The starting design was an antibody Fv, made of a heavy chain (HC) and a light chain (LC), that sat across a loop and the neighbouring helices of a helix-hairpin-helix domain-containing protein from Deinococcus. Every structure and outcome described here came from a model's prediction, and none was measured in an experiment.

Target: MPGRTMTRPGMPMMKLAVNIAPETQIAAVPGVGPKLAAAVVHARPFRNSADLIRRVKGIGPKNYVKLGLDRVFTS

Starting design: VH: QVQLVQSGAEVKKPGASVKVSCKASGYTNNNYWLHWVRQAPGQGLEWMGETHMGKDETTYNEKFKGKATMTRDTSTSTAYMELSSLRSEDTAVYYCTILAGFPLYSSYWGQGTLVTVSS VL: DIVMTQTPLSLSVTPGQPASISCRSSQSLLNPDGNNLLEWYLQKPGQSPKLLIYKASERASGVPDRFSGSGSGTDFTLKISRVEAEDVGVYYCFQNRYLPLTFGQGTKLEIK

The two are predicted to dock like this:
């Protein structure tokens, strides 16, 4: 069973390698869900988060931060 | 060990076209972006655009729309850039490159292709 | 388009002495993830460009520790603590935050 460690209040933030992480793990990030996760997988690979913000429909500079992706995604 | 090998130098007359190739080896799949950069004689580097090697997606620097057409052949891991309606100011070395990114933060550059446009 | 301005455009350095190159961008390169999306490249005579520094301050694999990058936002600096003969070439800063991706005009480093 992959990934039973979940981000919850008071727990350390988990990091995901966005260029290689399974779509299901990306979808499990709070606020992301299956539609955005599919969009992320479709647009990768990303050199950096600016590539991600530019290429992924539904993710912009402001909601990238509001969803905590700046703390969760590594690349 | 990733390697980019470009086609050889070309001499063209104004009004002609040229197609530069860039063959990538050492990759196990086609899920990456390949970029084109030009350098006119004695000048700096200028980004022209990028092509996804596995999908039919290309992003152009607006300056080169209509001049450059970037394509790829996934089965041979080869990118192409065609320059149309050549003029003397198109004389430059044209590089293909895979710019640095996850996981290794290394960049890979072709050896460059000199295109000379003279009457 | 983001304009990248390098100073000086030419630099002549005695071997063993330090060198410093400045790069200024017309817009902030500080991305929402906290990284400055600024790179430094060296193009040695007759060669393709090679990456020296990424994220403004991180050395690429195999780059000697005499090279260091610093700065944030719009102002960035590449320093060479002790210039060696093999460091001759043209140094370019490069921004990868906004399309089109853009290079500085280059700084030619020579040994005197």
């Amino acid at each position: 069973m992959p990934g039973r460690t979940m981000t919850r209040p008071g727990m350390p933030m988990m990091k995901l390698a966005v260029n290689i992480a399974p779509e299901t793990q990306i979808a499990a990030v709070p606020g992301v869900g299956p539609k955005l996760a599919a969009a992320v997988v479709h647009a990768r690979p990303f050199r950096n988060s600016a590539d991600l913000i530019r290429r992924v429909k539904g993710i912009g500079p402001k909601n990238y931060v509001k969803l905590g992706l700046d703390r969760v995604f590594t690349s | 060990q990733v390697q980019l090998v470009q086609s050889g130098a070309e001499v063209k007359k104004p009004g002609a076209s040229v197609k530069v190739s860039c063959k990538a080896s050492g990759y196990t799949n086609n899920n990456y972006w390949l970029h084109w950069v030009r350098q006119a004689p004695g000048q700096g580097l200028e980004w022209m655009g990028e092509t996804h090697m596995g999908k039919d997606e290309t992003t152009y620097n607006e300056k080169f729309k209509g001049k450059a057409t970037m394509t790829r052949d996934t089965s041979t891991s080869t990118a192409y850039m065609e320059l149309s309606s050549l003029r003397s100011e198109d004389t430059a070395v044209y590089y293909c490159t895979i710019l640095a990114g996850f996981p290794l933060y290394s960049s890979y550059w072709g050896q460059g292709t000199l295109v000379t446009v003279s009457s | 388009d983001i304009v990248m301005t390098q100073t000086p455009l030419s630099l002549s350095v005695t071997p063993g002495q330090p060198a410093s190159i400045s790069c200024r961008s017309s817009q902030s390169l500080l991305n929402p993830d906290g990284n400055n999306l600024l790179e430094w490249y060296l193009q040695k005579p007759g060669q393709s460009p090679k990456l020296l520094i990424y994220k403004a301050s991180e050395r690429a694999s195999g780059v000697p520790d005499r090279f260091s990058g610093s700065g944030s936002g719009t102002d960035f600096t590449l320093k060479i603590s002790r210039v060696e003969a093999e460091d001759v070439g043209v140094y370019y800063c490069f921004q990868n935050r906004y399309l089109p991706l853009t290079f500085g005009q280059g700084t030619k480093l020579e040994i005197k």

Numbering runs sequentially along each chain rather than following an antibody scheme. Binder residues carry an HC or LC label, and unlabelled residues belong to the target.

Much of the interface gathered around the target's arginines. R47, in the loop, formed a salt bridge with LC E39 and lay against HC L99 and LC N96. On the helix that follows, R54 met LC R97 and LC L99, while R55 rested on HC W33 and paired with HC E50. The first light-chain loop, CDR-L1, covered N48, S49, A50 and I53. This design served as the current lead until a mutant displaced it.

Against the current lead, HC A100W likely lost on predicted binding. The alanine, in CDR-H3, had hydrogen-bonded to R47 through its backbone, and with tryptophan there the model could not settle on a pose. A backbone bond needs a close approach, which a bulky indole may have prevented.

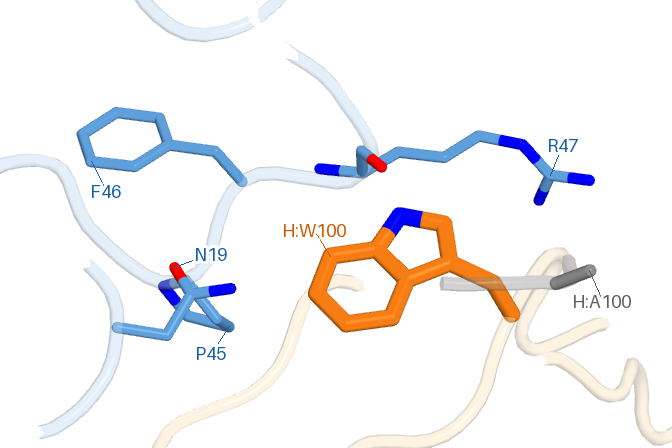
HC A100W near target N19, P45, F46 and R47, with the old side chain in gray, the new one in orange and target residues in blue. In every panel, a dashed line is a polar contact in that particular model; the text goes by what most predictions agree on, which may be fewer bonds.

If HC L99T were tested, it should come out behind the current lead. This CDR-H3 leucine had lain against R47, and the mutant gave no reliable complex. Arginine has a greasy stalk beneath its charged tip, and a short, polar threonine probably covered it less well.

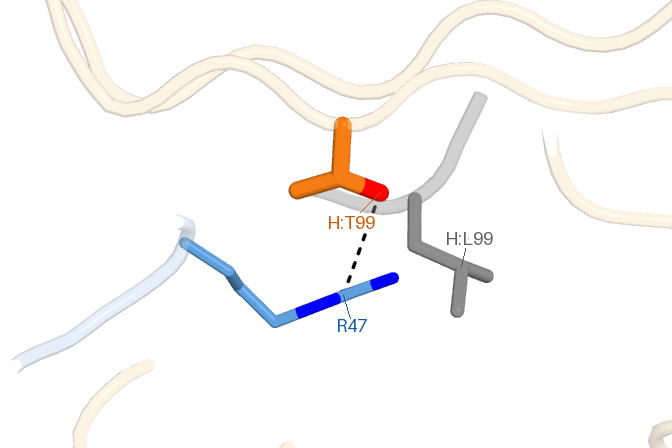
HC L99T beside target R47.

Binding-wise, the LC L99A mutant was predicted to be about unchanged. Alanine still touched R54 from CDR-L3, as leucine had. Elsewhere, LC D33 let go of S49 and LC R97 lost its backbone bond to R54, while HC E50 gained a salt bridge to R54 and HC W33 reached A43. These shifts may have cancelled out, and the leucine stayed.

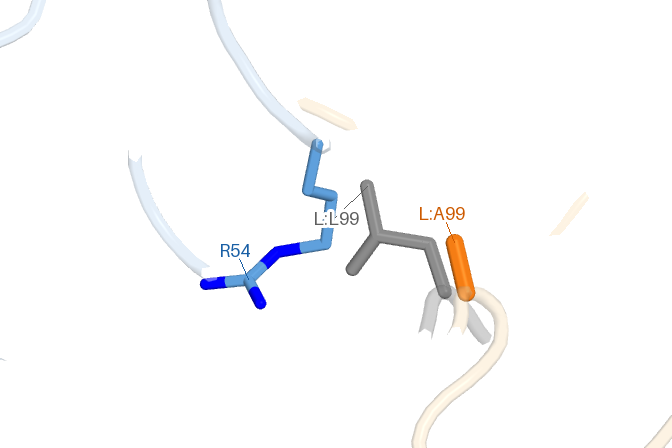
LC L99A beside target R54, with the old binder laid onto the new pose.

Compared with the current lead, LC D33E/E39D/R97H was predicted to bind less well. LC D33 had hydrogen-bonded to S49, LC E39 had paired with R47, and the backbone of LC R97 had bonded to R54. No trustworthy pose emerged after the swaps. Both acids kept their charge but changed their reach, which can spoil a polar contact, though the loss could not be pinned on any one swap.

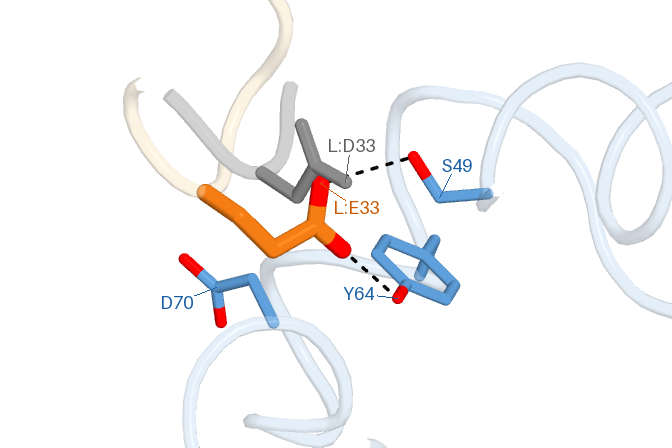
LC D33E with target S49, Y64 and D70.

In a test, LC P32K would be expected to trail the current lead. The CDR-L1 proline had nestled against I53 and P61, and the lysine mutant could not be placed with confidence. A compact ring that stiffens its loop plausibly suited this nonpolar patch better than a flexible cation, especially with K62 nearby.

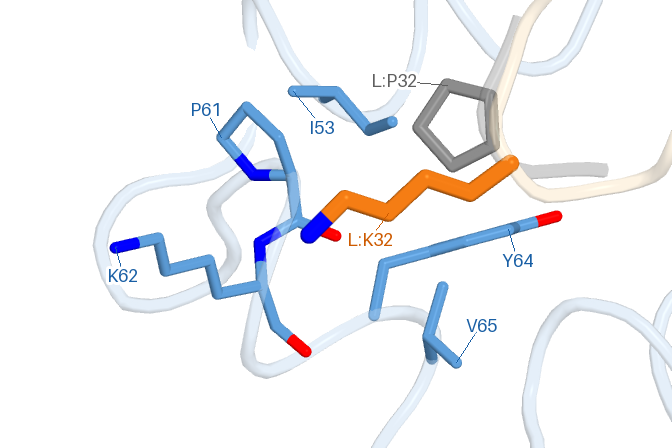
LC P32K among target I53, P61, K62, Y64 and V65, with the mutant laid onto the earlier design's pose.

For LC N96D/L101K, predicted binding was greatly improved. In CDR-L3, LC N96 had leaned on R47 and hydrogen-bonded to N48. Aspartate kept the N48 bond and added both a salt bridge and a backbone hydrogen bond to R54, while LC P32 picked up V65. LC L101 had only grazed R54, and the lysine put a like charge close to it. An acid among arginines was the more natural explanation, but neither swap was tried alone. Both went into the new lead.

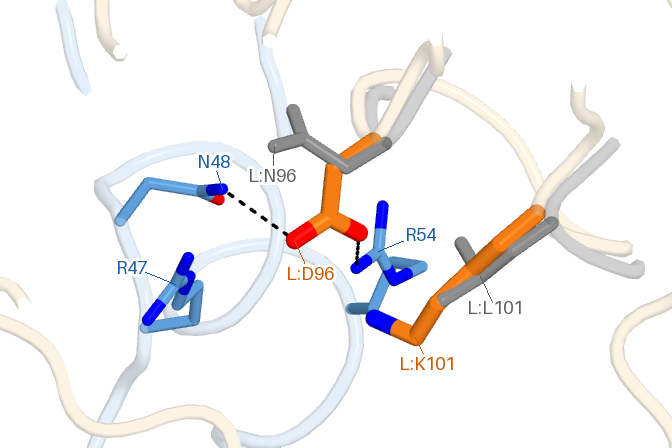
LC N96D/L101K with target R47, N48 and R54.

Set against the current lead, LC N31D likely won on modelled binding. The CDR-L1 asparagine had hydrogen-bonded to S49 and touched A50, and aspartate kept only the S49 bond. Its neighbours rearranged: LC P32 traded V65 for I53 and Y64, and LC D33 gave up an S49 hydrogen bond and a D70 contact while bonding to Y64. A carboxylate is a good partner for a serine hydroxyl, and both the added negative charge and the reseated loop may have helped on this basic surface. The swap was carried forward.

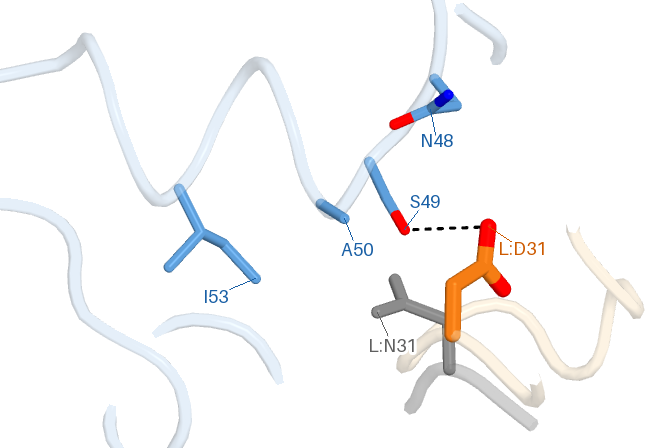
LC N31D with target N48, S49, A50 and I53.

Were HC G101Q tested, it should finish ahead of the current lead. The CDR-H3 glycine had only brushed N19, F46 and R47, whereas glutamine lay against P45 and R47. LC K55 also gained a hydrogen bond to the backbone of S75. The longer, neutral side chain seemed to fill space that glycine had left empty, and this mutant became the lead.

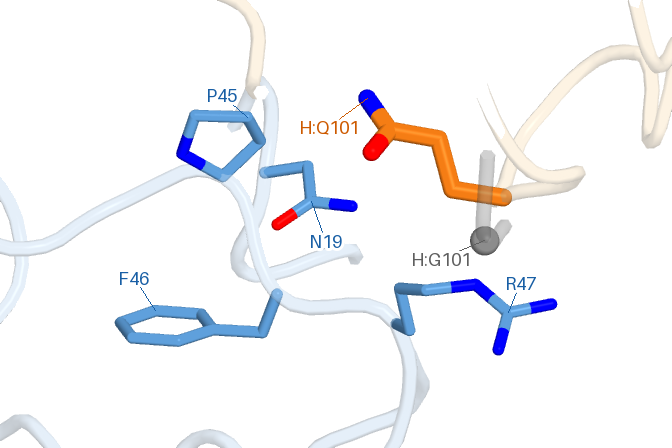
HC G101Q with target N19, P45, F46 and R47.

In binding terms, HC A100K/Q101V was modelled as impaired. Lysine hydrogen-bonded to the backbone of R47, a residue the alanine had also held, but valine kept no lasting contact where glutamine had met P45 and R47. LC D96 gained packing on R47 but lost its R54 salt bridge, and HC F102 and LC D33 lost contacts with A17 and S49. Valine may have been too short, or lysine unwelcome beside an arginine. The mutant could not separate the two, and both were dropped.

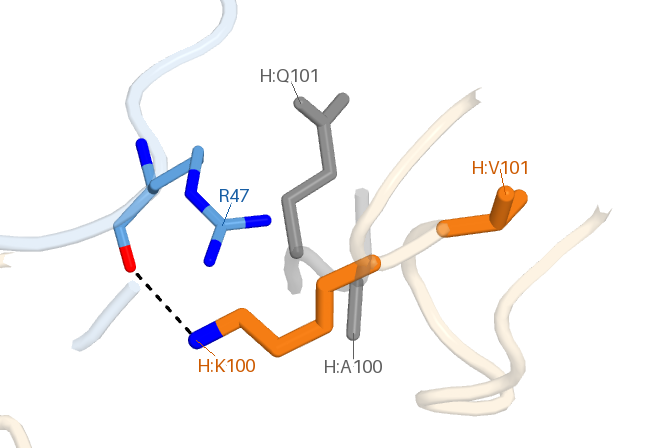
HC A100K/Q101V near target R47, with the old binder laid onto the new pose.

Against the current lead, HC Y32F likely tied on computed binding. Either ring merely skimmed P45 from CDR-H1, so the hydroxyl apparently did little at the interface. LC D33 lost a backbone bond to S49 at no evident cost, and the tyrosine was retained.

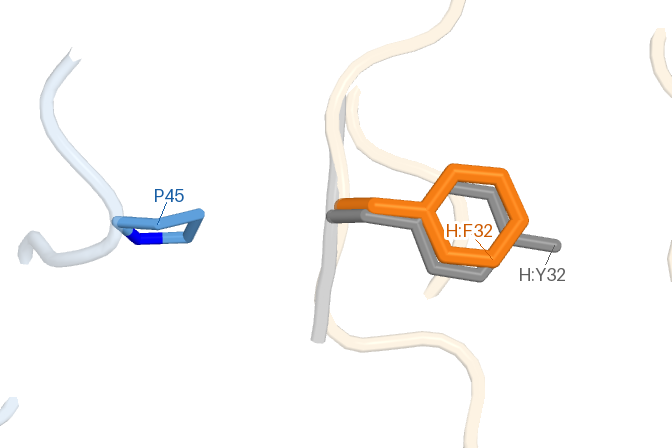
HC Y32F beside target P45.

If LC L37Y were tested, it should land far behind the current lead. Tyrosine rested on N48 just as the CDR-L1 leucine had, but its surroundings shifted. The salt bridge from HC E50 to R55 broke, LC P32 left I53, and LC D33 traded its backbone bond to S49 for one to K15. New contacts from LC D31 to S49 and A50 did not appear to compensate. The larger ring may have nudged the whole Fv out of position, and the leucine stayed.

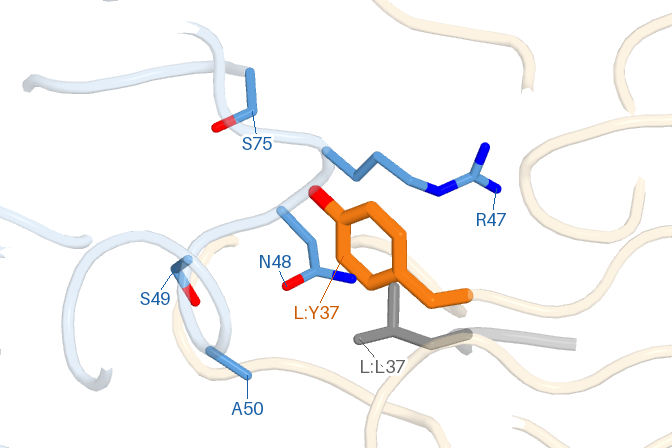
LC L37Y with target R47, N48, S49, A50 and S75.

Binding-wise, HC Y32W/Y105T was predicted to be essentially unchanged. Tryptophan made no more of P45 than tyrosine had. In CDR-H3, threonine gave up the hydrogen bond from HC Y105 to the backbone of S75, the target's last residue. Both positions looked peripheral, although opposing effects could not be excluded. Neither swap was kept.

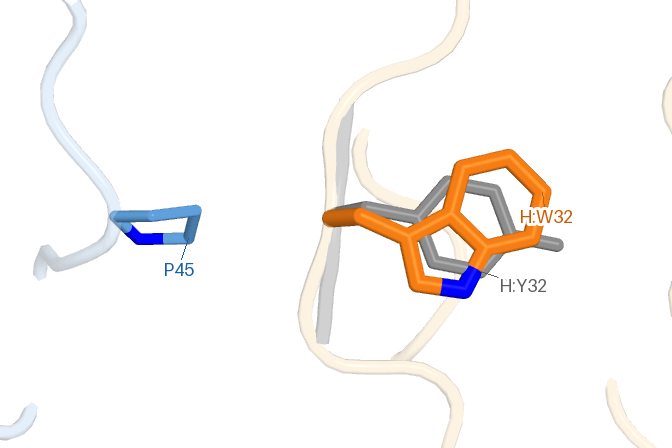
HC Y32W beside target P45.

Relative to the current lead, HC W33R/F102P with LC Y98E likely won on predicted binding. In the lead, HC W33 of CDR-H1 had lain against P45 and R55 and hydrogen-bonded to the P45 backbone. Arginine preserved that packing and bonded to the backbone of A43, R44 and P45, although it brought a like charge close to R55. A guanidinium group is well suited to a run of exposed carbonyls.

In CDR-H3, HC F102 had touched A17 and I20, while proline met R47 and S75 and made a backbone bond to N19. LC E98, like the tyrosine before it, hardly reached R54 from CDR-L3. Elsewhere, HC H52 bonded to the R44 backbone, HC Y105 settled against S75, and LC D96 against R47. The credit belonged to the set, and all three swaps entered the lead.

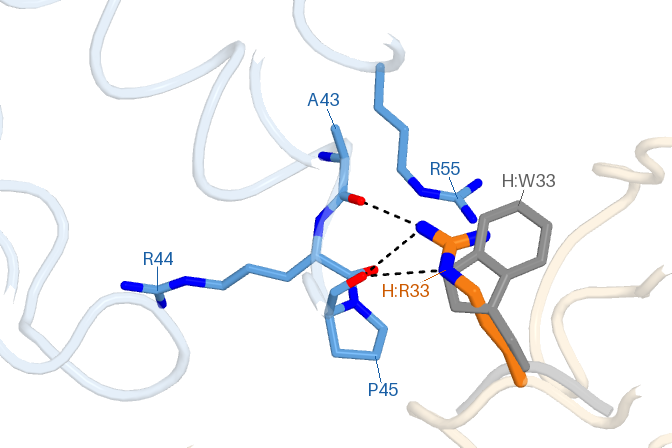
HC W33R with target A43, R44, P45 and R55.

Put to a test, LC D33S should come out level with the current lead. Serine kept the hydrogen bond to Y64 but lost the aspartate's packing there and its backbone bond to S49. A small polar group seemed sufficient at this CDR-L1 position, and the lead stayed as it was.

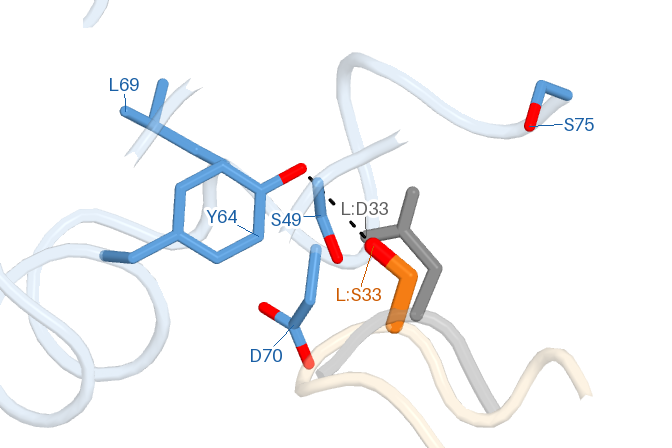
LC D33S with target S49, Y64, L69, D70 and S75.

For HC E57N, predicted binding was about the same. The CDR-H2 glutamate had formed a salt bridge with R55, which asparagine scarcely touched. That bridge may have been dispensable because HC E50 also paired with R55. The glutamate was left in place.

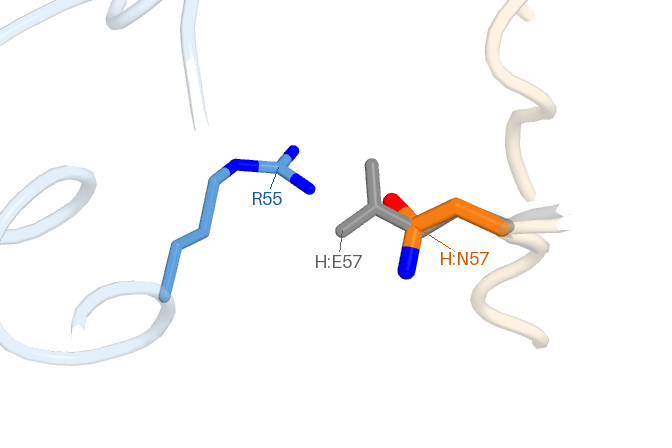
HC E57N beside target R55.

The best design overall carried HC W33R/G101Q/F102P and LC N31D/N96D/Y98E/L101K. It had a confidently modelled interface and was predicted to bind far better than the start.

Final design: VH: QVQLVQSGAEVKKPGASVKVSCKASGYTNNNYRLHWVRQAPGQGLEWMGETHMGKDETTYNEKFKGKATMTRDTSTSTAYMELSSLRSEDTAVYYCTILAQPPLYSSYWGQGTLVTVSS VL: DIVMTQTPLSLSVTPGQPASISCRSSQSLLDPDGNNLLEWYLQKPGQSPKLLIYKASERASGVPDRFSGSGSGTDFTLKISRVEAEDVGVYYCFQDRELPKTFGQGTKLEIK

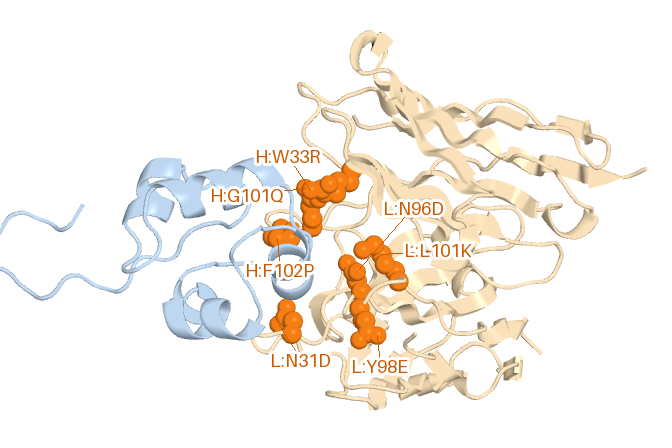
The whole final complex, with the target in pale blue, the binder in pale orange and the side chains that differ from the start as orange spheres.

For this target, the predictions favored acids placed around R47, R54 and R55: LC E39, LC D96 and HC E50, plus LC D31 at nearby S49. They also favored close cover of the P45 to N48 loop, with leucines at HC 99 and LC 37, a small residue at HC 100 and glutamine at HC 101. Proline suited LC 32, against I53 and Y64. Arginine at HC 33, bonding to the target's backbone, and proline at HC 102 were favored as part of a group, so neither could be recommended alone.

The predictions argued against large rings at HC 100 or LC 37, a short polar residue at HC 99, lysine at LC 32, and the combined swaps HC A100K/Q101V and LC D33E/E39D/R97H. They left room for the tested swaps at HC 32, HC 57, HC 105 and LC 99, and for serine at LC 33, where contacts could shift or disappear with little change in predicted binding.